# Residue replacements in a minibinder against a polyketide cyclase

The target was a polyketide cyclase from Actinomycetes, or possibly one domain of it.

Target sequence: MSTNTRTIRTTPHRVWEIVTDGWTYPLWVVGATRVREVDDAFPAVDSRIHHSVGVWPALIDDTTSVVELDPERLIRLRARGWPIGEAEVEIELVASGAHTEVTIREEAVAGPGTLVPEPLKGLTLKWRNSETLRRLAYLAENKP

Starting binder sequence: QEYDFDDGDNMEMMQAMVSEIKKEIKKNGGKNLNGIIRIILLMLEDSDPAEFEAFVAAVDEVLE

The two are predicted to dock like this:
């Protein structure tokens, strides 16, 4: 389990708009390279983001699905894709004055990512999610 | 051991990761280390390019 927290200088509603727009994921989620399709129901529970991962010529199509949703507070995802395999990702929003405290919690649950021993696995996920939060903050603070 | 870094502490995370790679070499004689490092690099390659390249260089130096 890795945990990353960042204060983002905008409202929970604004952050939530980005987090629940599956087409934005390549812009802020490290490792989310190409989105092919987003279910019309996204972010409803069981809805999916359809993405492609890998390196040419071995591109692999896979999905990320919504496991839990609490509007403007929490979304939990089951992400599938190379090289991690499968991970559970939780994004939680807490109002902090005029700003938003965003917490990403991630755990590799299956596949190649589980082969990395602790604490290297936790550090690797923490590095990825630190960069993800930096990109999310940029989008949320600068996008109308 | 659990590390607790503030957001934006990527240099400290890189240094901690390099330190843990050194420990893996010592602890297991580097068993499966090349495969583990390859997975780590694949997980980090879409991050900030300058930070990723610094990490690659630091890992290469440790593996000499």
């Amino acid at each position: 389990m890795s945990t990353n927290t960042r204060t983002i200088r905008t409202t929970p509603h604004r952050v939530w708009e980005i987090v629940t727009d599956g087409w934005t994921y390549p812009l802020w989620v490290v490792g989310a390279t190409r989105v092919r399709e987003v279910d019309d129901a996204f972010p409803a529970v069981d809805s999916r983001i359809h993405h492609s991962v890998g390196v040419w010529p071995a591109l692999i199509d896979d999905t990320t699905s919504v496991v839990e949703l609490d509007p403007e507070r929490l979304i939990r995802l089951r992400a599938r894709g190379w090289p991690i395999g499968e991970a559970e990702v939780e994004i939680e929003l807490v109002a902090s004055g005029a700003h938003t405290e965003v917490t990403i919690r991630e755990e590799a649950v299956a596949g190649p990512g589980t082969l990395v021993p602790e604490p290297l696995k936790g550090l690797t996920l923490k590095w990825r999610n630190s960069e993800t939060l930096r990109r999310l903050a940029y989008l949320a603070e600068n996008k109308p | 051991q659990e590390y607790d870094f503030d957001d934006g502490d990527n240099m400290e995370m890189m240094q901690a990761m390099v330190s843990e790679i050194k420990k893996e070499i010592k602890k297991n004689g580097g068993k499966n280390l090349n495969g583990i490092i390859r997975i780590i690099l694949l997980m980090l390659e879409d991050s900030d390019p300058a930070e990723f390249e610094a990490f690659v260089a630091a890992v290469d130096e440790v593996l000499e």

Every structure and every effect on binding described here was predicted by computer rather than measured.

## M13I

M13I, in the binder's first helix, was predicted to boost binding. Methionine had rested against the target's K126 and W127, and isoleucine kept both contacts while adding L123. Its branched side chain may have fitted this largely nonpolar patch more snugly. Although the binder's D7 lost its packing and salt bridge with target R6, this candidate became the parent, the design on which further replacements were made.

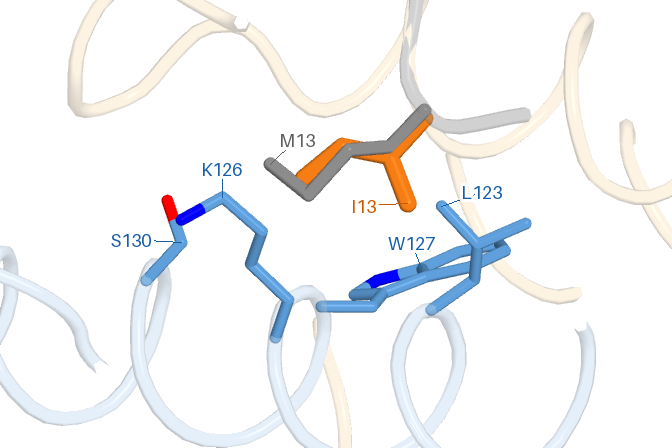
M13I near target L123, K126, W127 and S130, with the old side chain in gray, the new one in orange and target residues in blue. Dashes in these pictures mark polar contacts in a single prediction; a bond that most other predictions lack is treated as absent in the text.

## L44R

L44R, in the second helix, came out far behind the parent in the prediction. Leucine had nestled against target T124 and W127. Arginine instead met W127, R128 and E131 and hydrogen-bonded to the W127 backbone, while the binder's I13 and I40 lost contact with target L123 and V116, respectively. The cost of putting a long, charged side chain in a hydrophobic site probably outweighed the new contacts. L44 stayed.

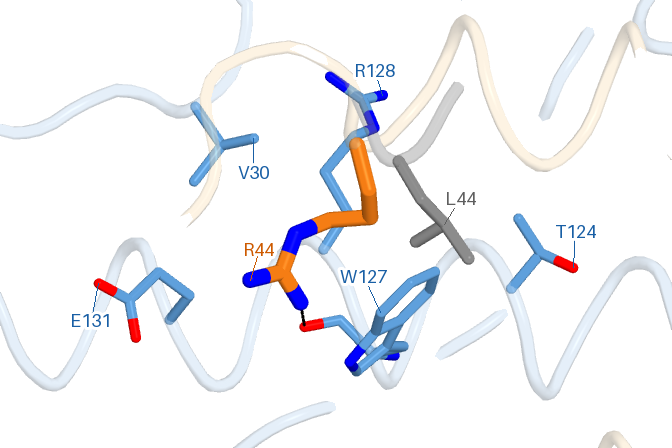
L44R with target T124, W127, R128 and E131.

## F5I, L42A and S47T

Together, F5I, L42A and S47T were predicted to be harmless. In the binder's opening loop, I5 gave up phenylalanine's contact with target L123 but stayed against K126 and formed a backbone hydrogen bond to it. In the second helix, A42 settled against target P83, which leucine had only grazed. In the following loop, T47 firmed up serine's faint contacts with target V30, W127 and E131. With no net gain, the parent was retained.

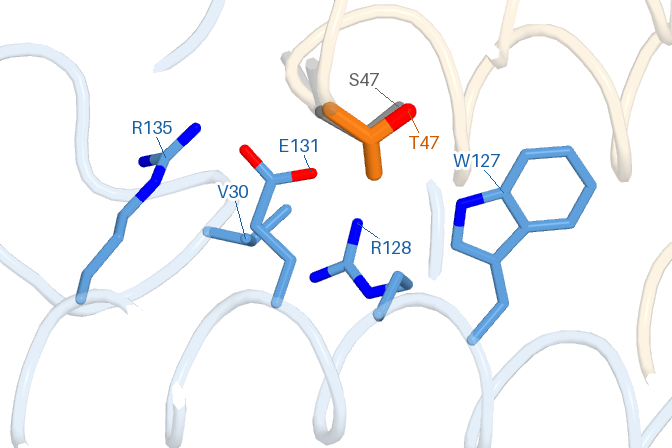
S47T with target V30, W127, E131 and R135.

## D7E

The loop replacement D7E made no appreciable difference in silico. Aspartate had hydrogen-bonded to the backbone of target R6, whereas the longer glutamate only brushed T5 and R6. That bond apparently contributed little. The replacement was not adopted.

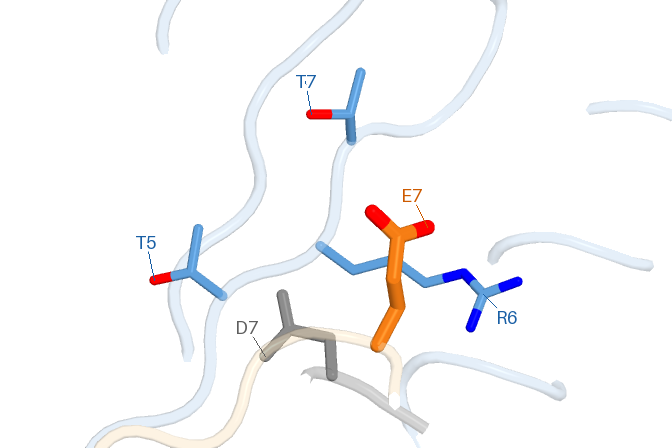
D7E beside target T5, R6 and T7.

## F5W, I13W and E51W

The candidate carrying F5W, I13W and E51W underperformed badly in silico and was dropped. W5 kept phenylalanine's contacts with target L123 and K126. W13 gained a hydrogen bond to the L123 backbone but left K126, and W51, in the third helix, lost glutamate's salt bridge to target R134.

Along the binder's first helix, N10 also lost its hydrogen bond to target S130, and M14 and M17 parted from target W127 and T124, respectively. The added bulk may have displaced this helix, though no single tryptophan could be blamed.

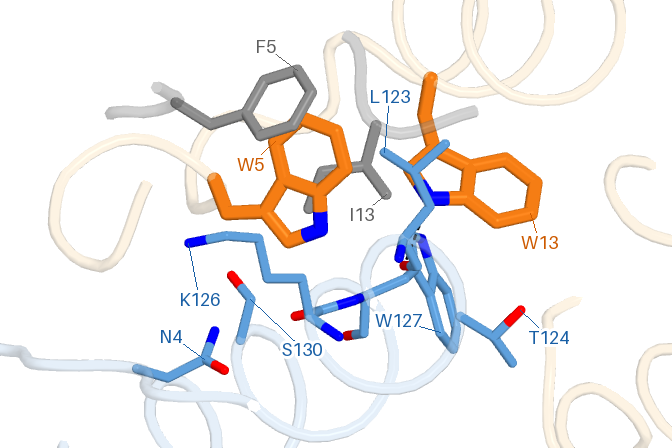
I13W and F5W with target L123, K126, W127 and S130.

## Q1S, I25K and S47T

The combination of Q1S, I25K and S47T came out ahead in the prediction. At the binder's N-terminus, glutamine had skimmed target P119, while serine made no lasting contact. Position 25, in the first helix, engaged the target neither before nor after. T47 exchanged serine's scattered light contacts for a firmer one with target V30, plausibly through its extra methyl group.

These contacts did not reveal which replacement mattered, and S47T had already appeared in a neutral combination. All three were carried forward in the new parent.

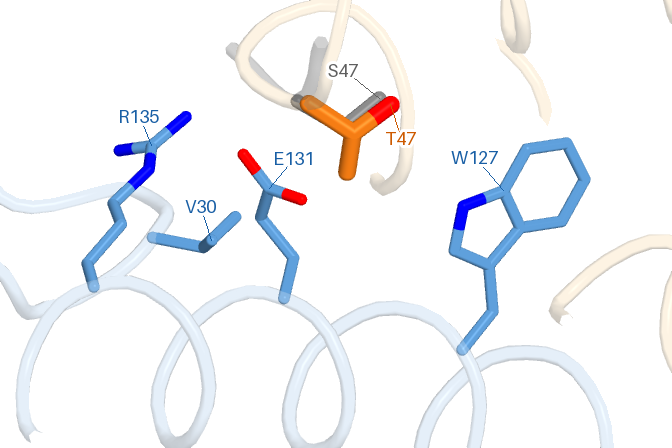
S47T with target V30, W127, E131 and R135.

## E20F, L42F and L44Q

As a set, E20F, L42F and L44Q were predicted to diminish binding. F20, in the first helix, lay against target P119 and L120 as glutamate had. F42 kept target P83 but lost W82, which leucine contacted in this parent. Q44 retained target T124 and W127 and added R128, while the neighboring binder residue M43 lost target I84. A polar amide at the hydrophobic position 44 was a plausible cause, but it was not tested alone. The candidate was discarded.

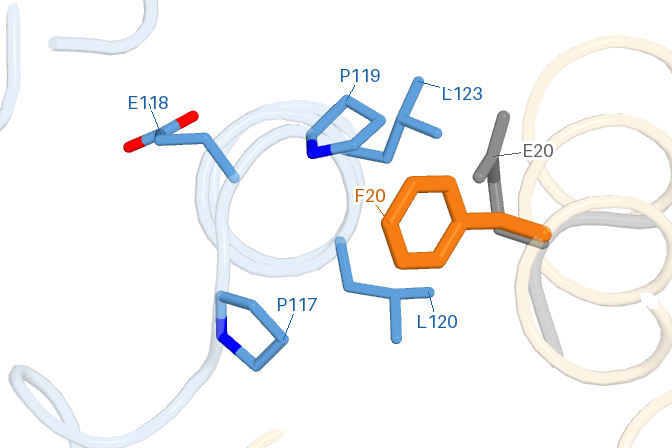
E20F near target P119, L120 and L123.

## F5I, E24F and L42A

F5I, E24F and L42A were predicted to be tolerated together. I5 weakened the contact with target K126, while F24, in the first helix, leaned on target P117, which glutamate had hardly reached. A42 preserved leucine's contacts with target W82 and P83. These shifts seemed either to cancel or to matter little, and the parent stood.

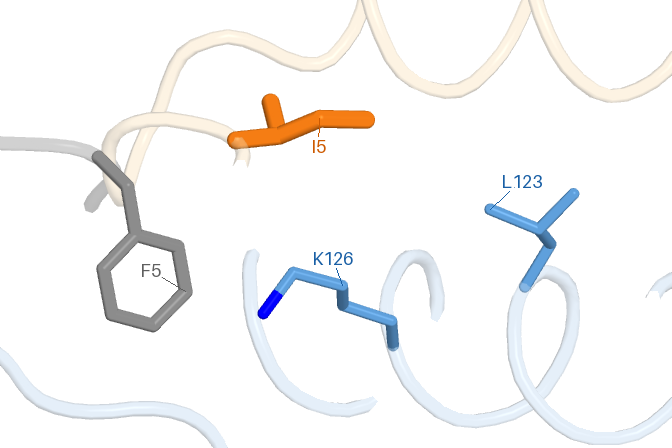
F5I near target L123 and K126, with the old binder laid onto the new pose.

## L42A

On its own, L42A came out level with the parent in the prediction. Alanine still met target W82 and P83, suggesting that leucine's longer side chain was dispensable. Nearby, the binder's T47 gained contact with target W127, and its D46 lost a hydrogen bond to the backbone of target G31. Leucine was kept.

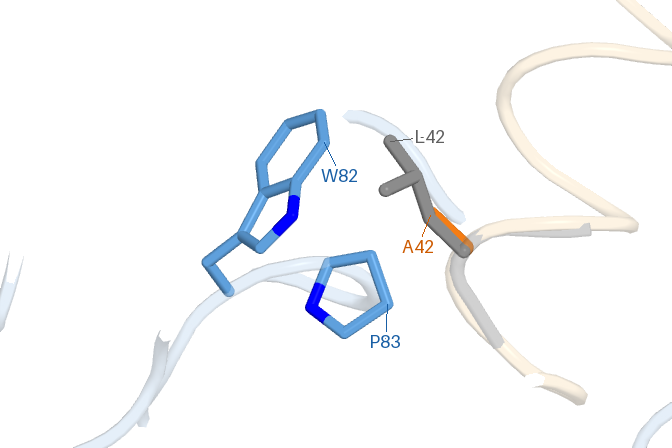
L42A beside target W82 and P83.

## F5I

F5I alone was predicted to be harmless. Phenylalanine's packing against target K126 gave way to a backbone hydrogen bond with the same residue, so the loop did not appear to need an aromatic ring. The parent was unchanged.

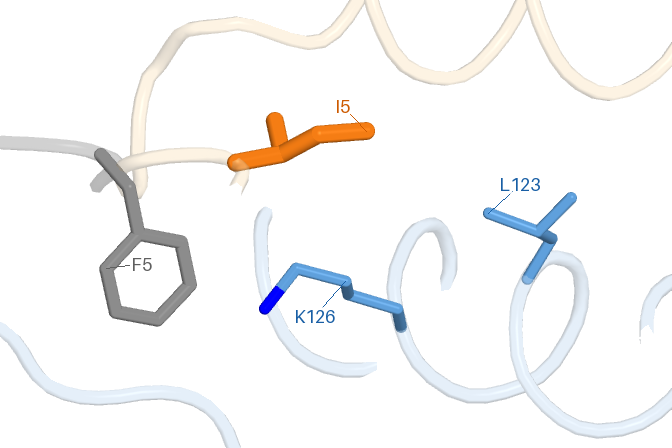
F5I with target L123 and K126, the old binder superimposed on the new pose.

## E2N

E2N, in the opening loop, left predicted binding about the same. Neither side chain held on to the target. Elsewhere, the binder gained a salt bridge from D7 to target R6, packing from T47 to target W127, and a backbone hydrogen bond from D48 to target E131. These brought no clear benefit, and E2 remained.

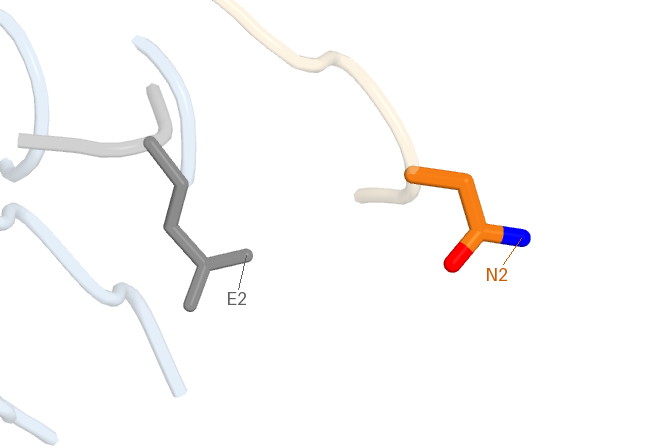
E2N, with the old binder laid onto the new pose and no target residue close enough to draw.

## L44F

L44F was predicted to be severely damaging. Phenylalanine kept target W127 but lost leucine's contact with T124. The binder's L42 also left target W82, and its E51 traded the salt bridge with target R134 for a hydrogen bond to W127. Hydrophobicity alone seemed insufficient here: the rigid ring probably could not fit the space that leucine filled. The replacement was rejected.

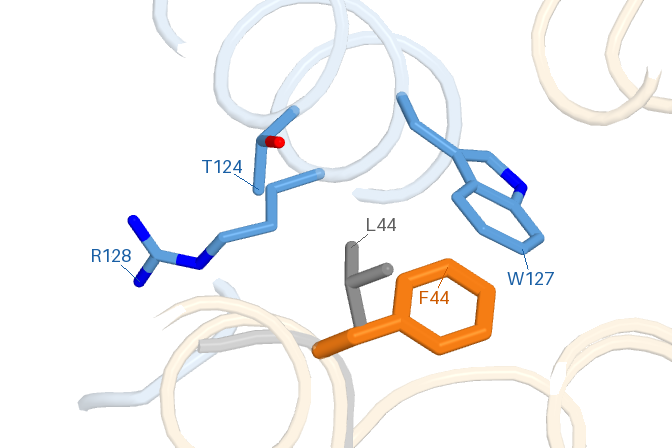
L44F with target T124, W127 and R128.

## M11Q

M11Q, in the first helix, was neutral in silico. Neither residue made a persistent target contact, which probably explained why a polar side chain was acceptable. The binder's T47 and D48 gained the same contacts as with E2N, again without benefit, and methionine stayed.

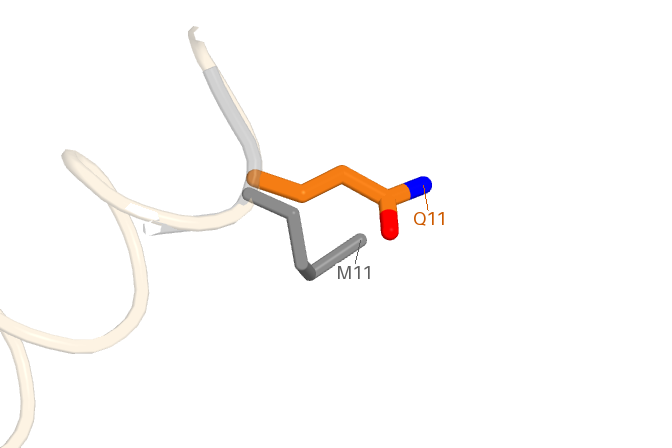
M11Q, with no target residue near enough to be shown.

## L42A, E51D and A54E

The candidate combining L42A, E51D and A54E roughly matched the parent in the prediction. A42 again sat against target W82 and P83. In the third helix, D51 lost the salt bridge to target R134 and only grazed W127, while position 54 stayed clear of the target as either residue. None was carried forward.

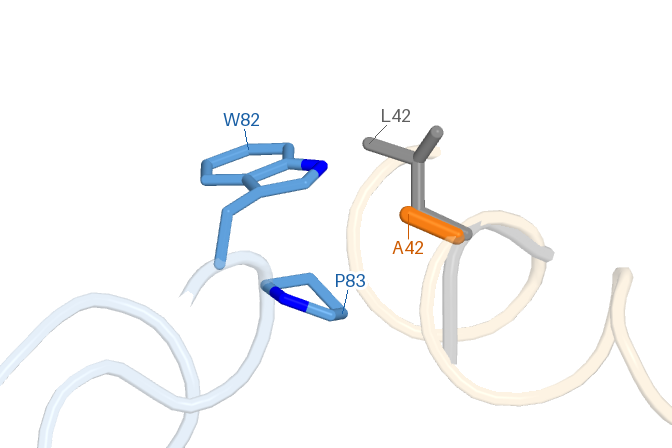
L42A with target W82 and P83.

## E51D

By itself, E51D was predicted to be tolerated. Glutamate had paired with target R134 but also sat near the like charge of target E131. The shorter aspartate gave up both interactions and lightly touched W127 and R134, so the lost attraction may have been offset by reduced repulsion. The extra contacts from binder T47 and D48 reappeared as well. E51 was retained.

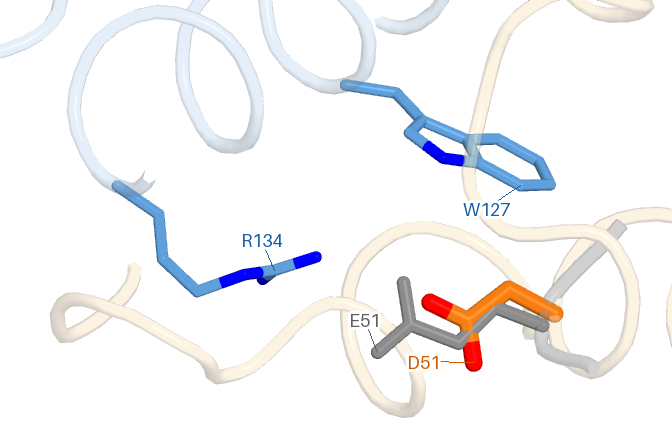
E51D near target W127 and R134.

## E24F

E24F neither outperformed nor underperformed the parent in silico. The ring rested on target P117, where glutamate had made only glancing contact with P117 and L120. Aromatic rings often pair well with proline, but this contact may have been too peripheral to matter. It was not adopted.

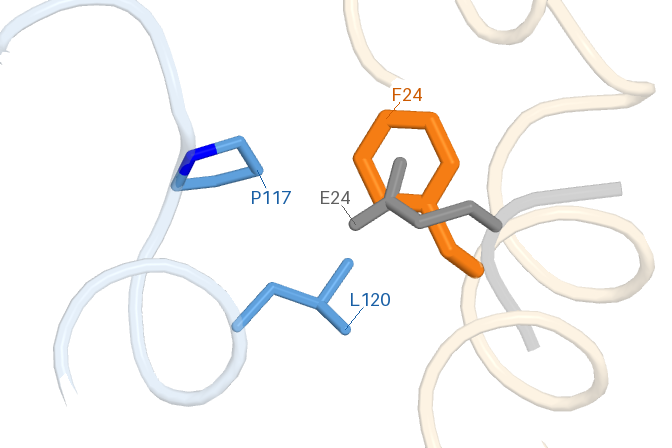
E24F beside target P117 and L120.

## D6P

D6P was predicted to be harmless. Neither residue had a stable contact with the target, and the opening loop apparently accommodated proline's restricted backbone. The parent was kept.

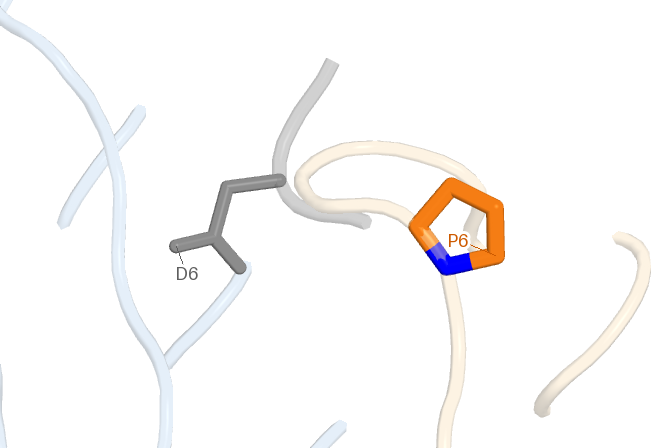
D6P, with the old binder overlaid on the new pose and no target residue within drawing range.

## The final design

The best design carried Q1S, M13I, I25K and S47T. It came out ahead of the starting binder in the prediction, and its interface was modelled with confidence.

Final binder sequence: SEYDFDDGDNMEIMQAMVSEIKKEKKKNGGKNLNGIIRIILLMLEDTDPAEFEAFVAAVDEVLE

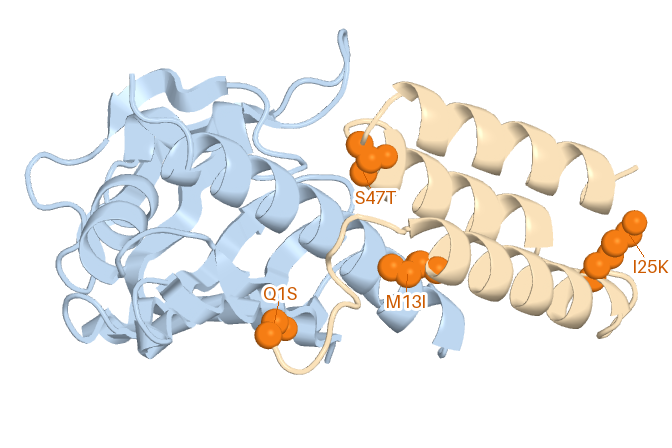
The whole final complex, with the target in pale blue, the binder in pale orange and the side chains that differ from the start as orange spheres.

## What the predictions favored

The predictions favored a hydrophobic binder face against the target helix bearing L120, L123, T124 and W127. The binder's I13, M14, A16, M17, I21, I40, M43, L44 and F55 supplied that face, and its I36, I39 and L42 extended it toward target P117, L115 and P83, respectively. Binder N10 added a hydrogen bond to target S130, and binder D46 bonded to target G31 and R135. Most of these positions were never varied, so their importance was inferred from contacts alone.

Among the binder positions tested, 13 did better with isoleucine than methionine, and 44 favored leucine, apparently for both its shape and its nonpolar character. T47, against target V30, was predicted to be helpful in combination with S1 and K25. Positions 2, 5, 6, 7, 11, 24, 42 and 51 each accepted a single replacement without gain. The predictions argued against arginine or phenylalanine at 44 and, less directly, against glutamine there or tryptophans placed together at 5, 13 and 51.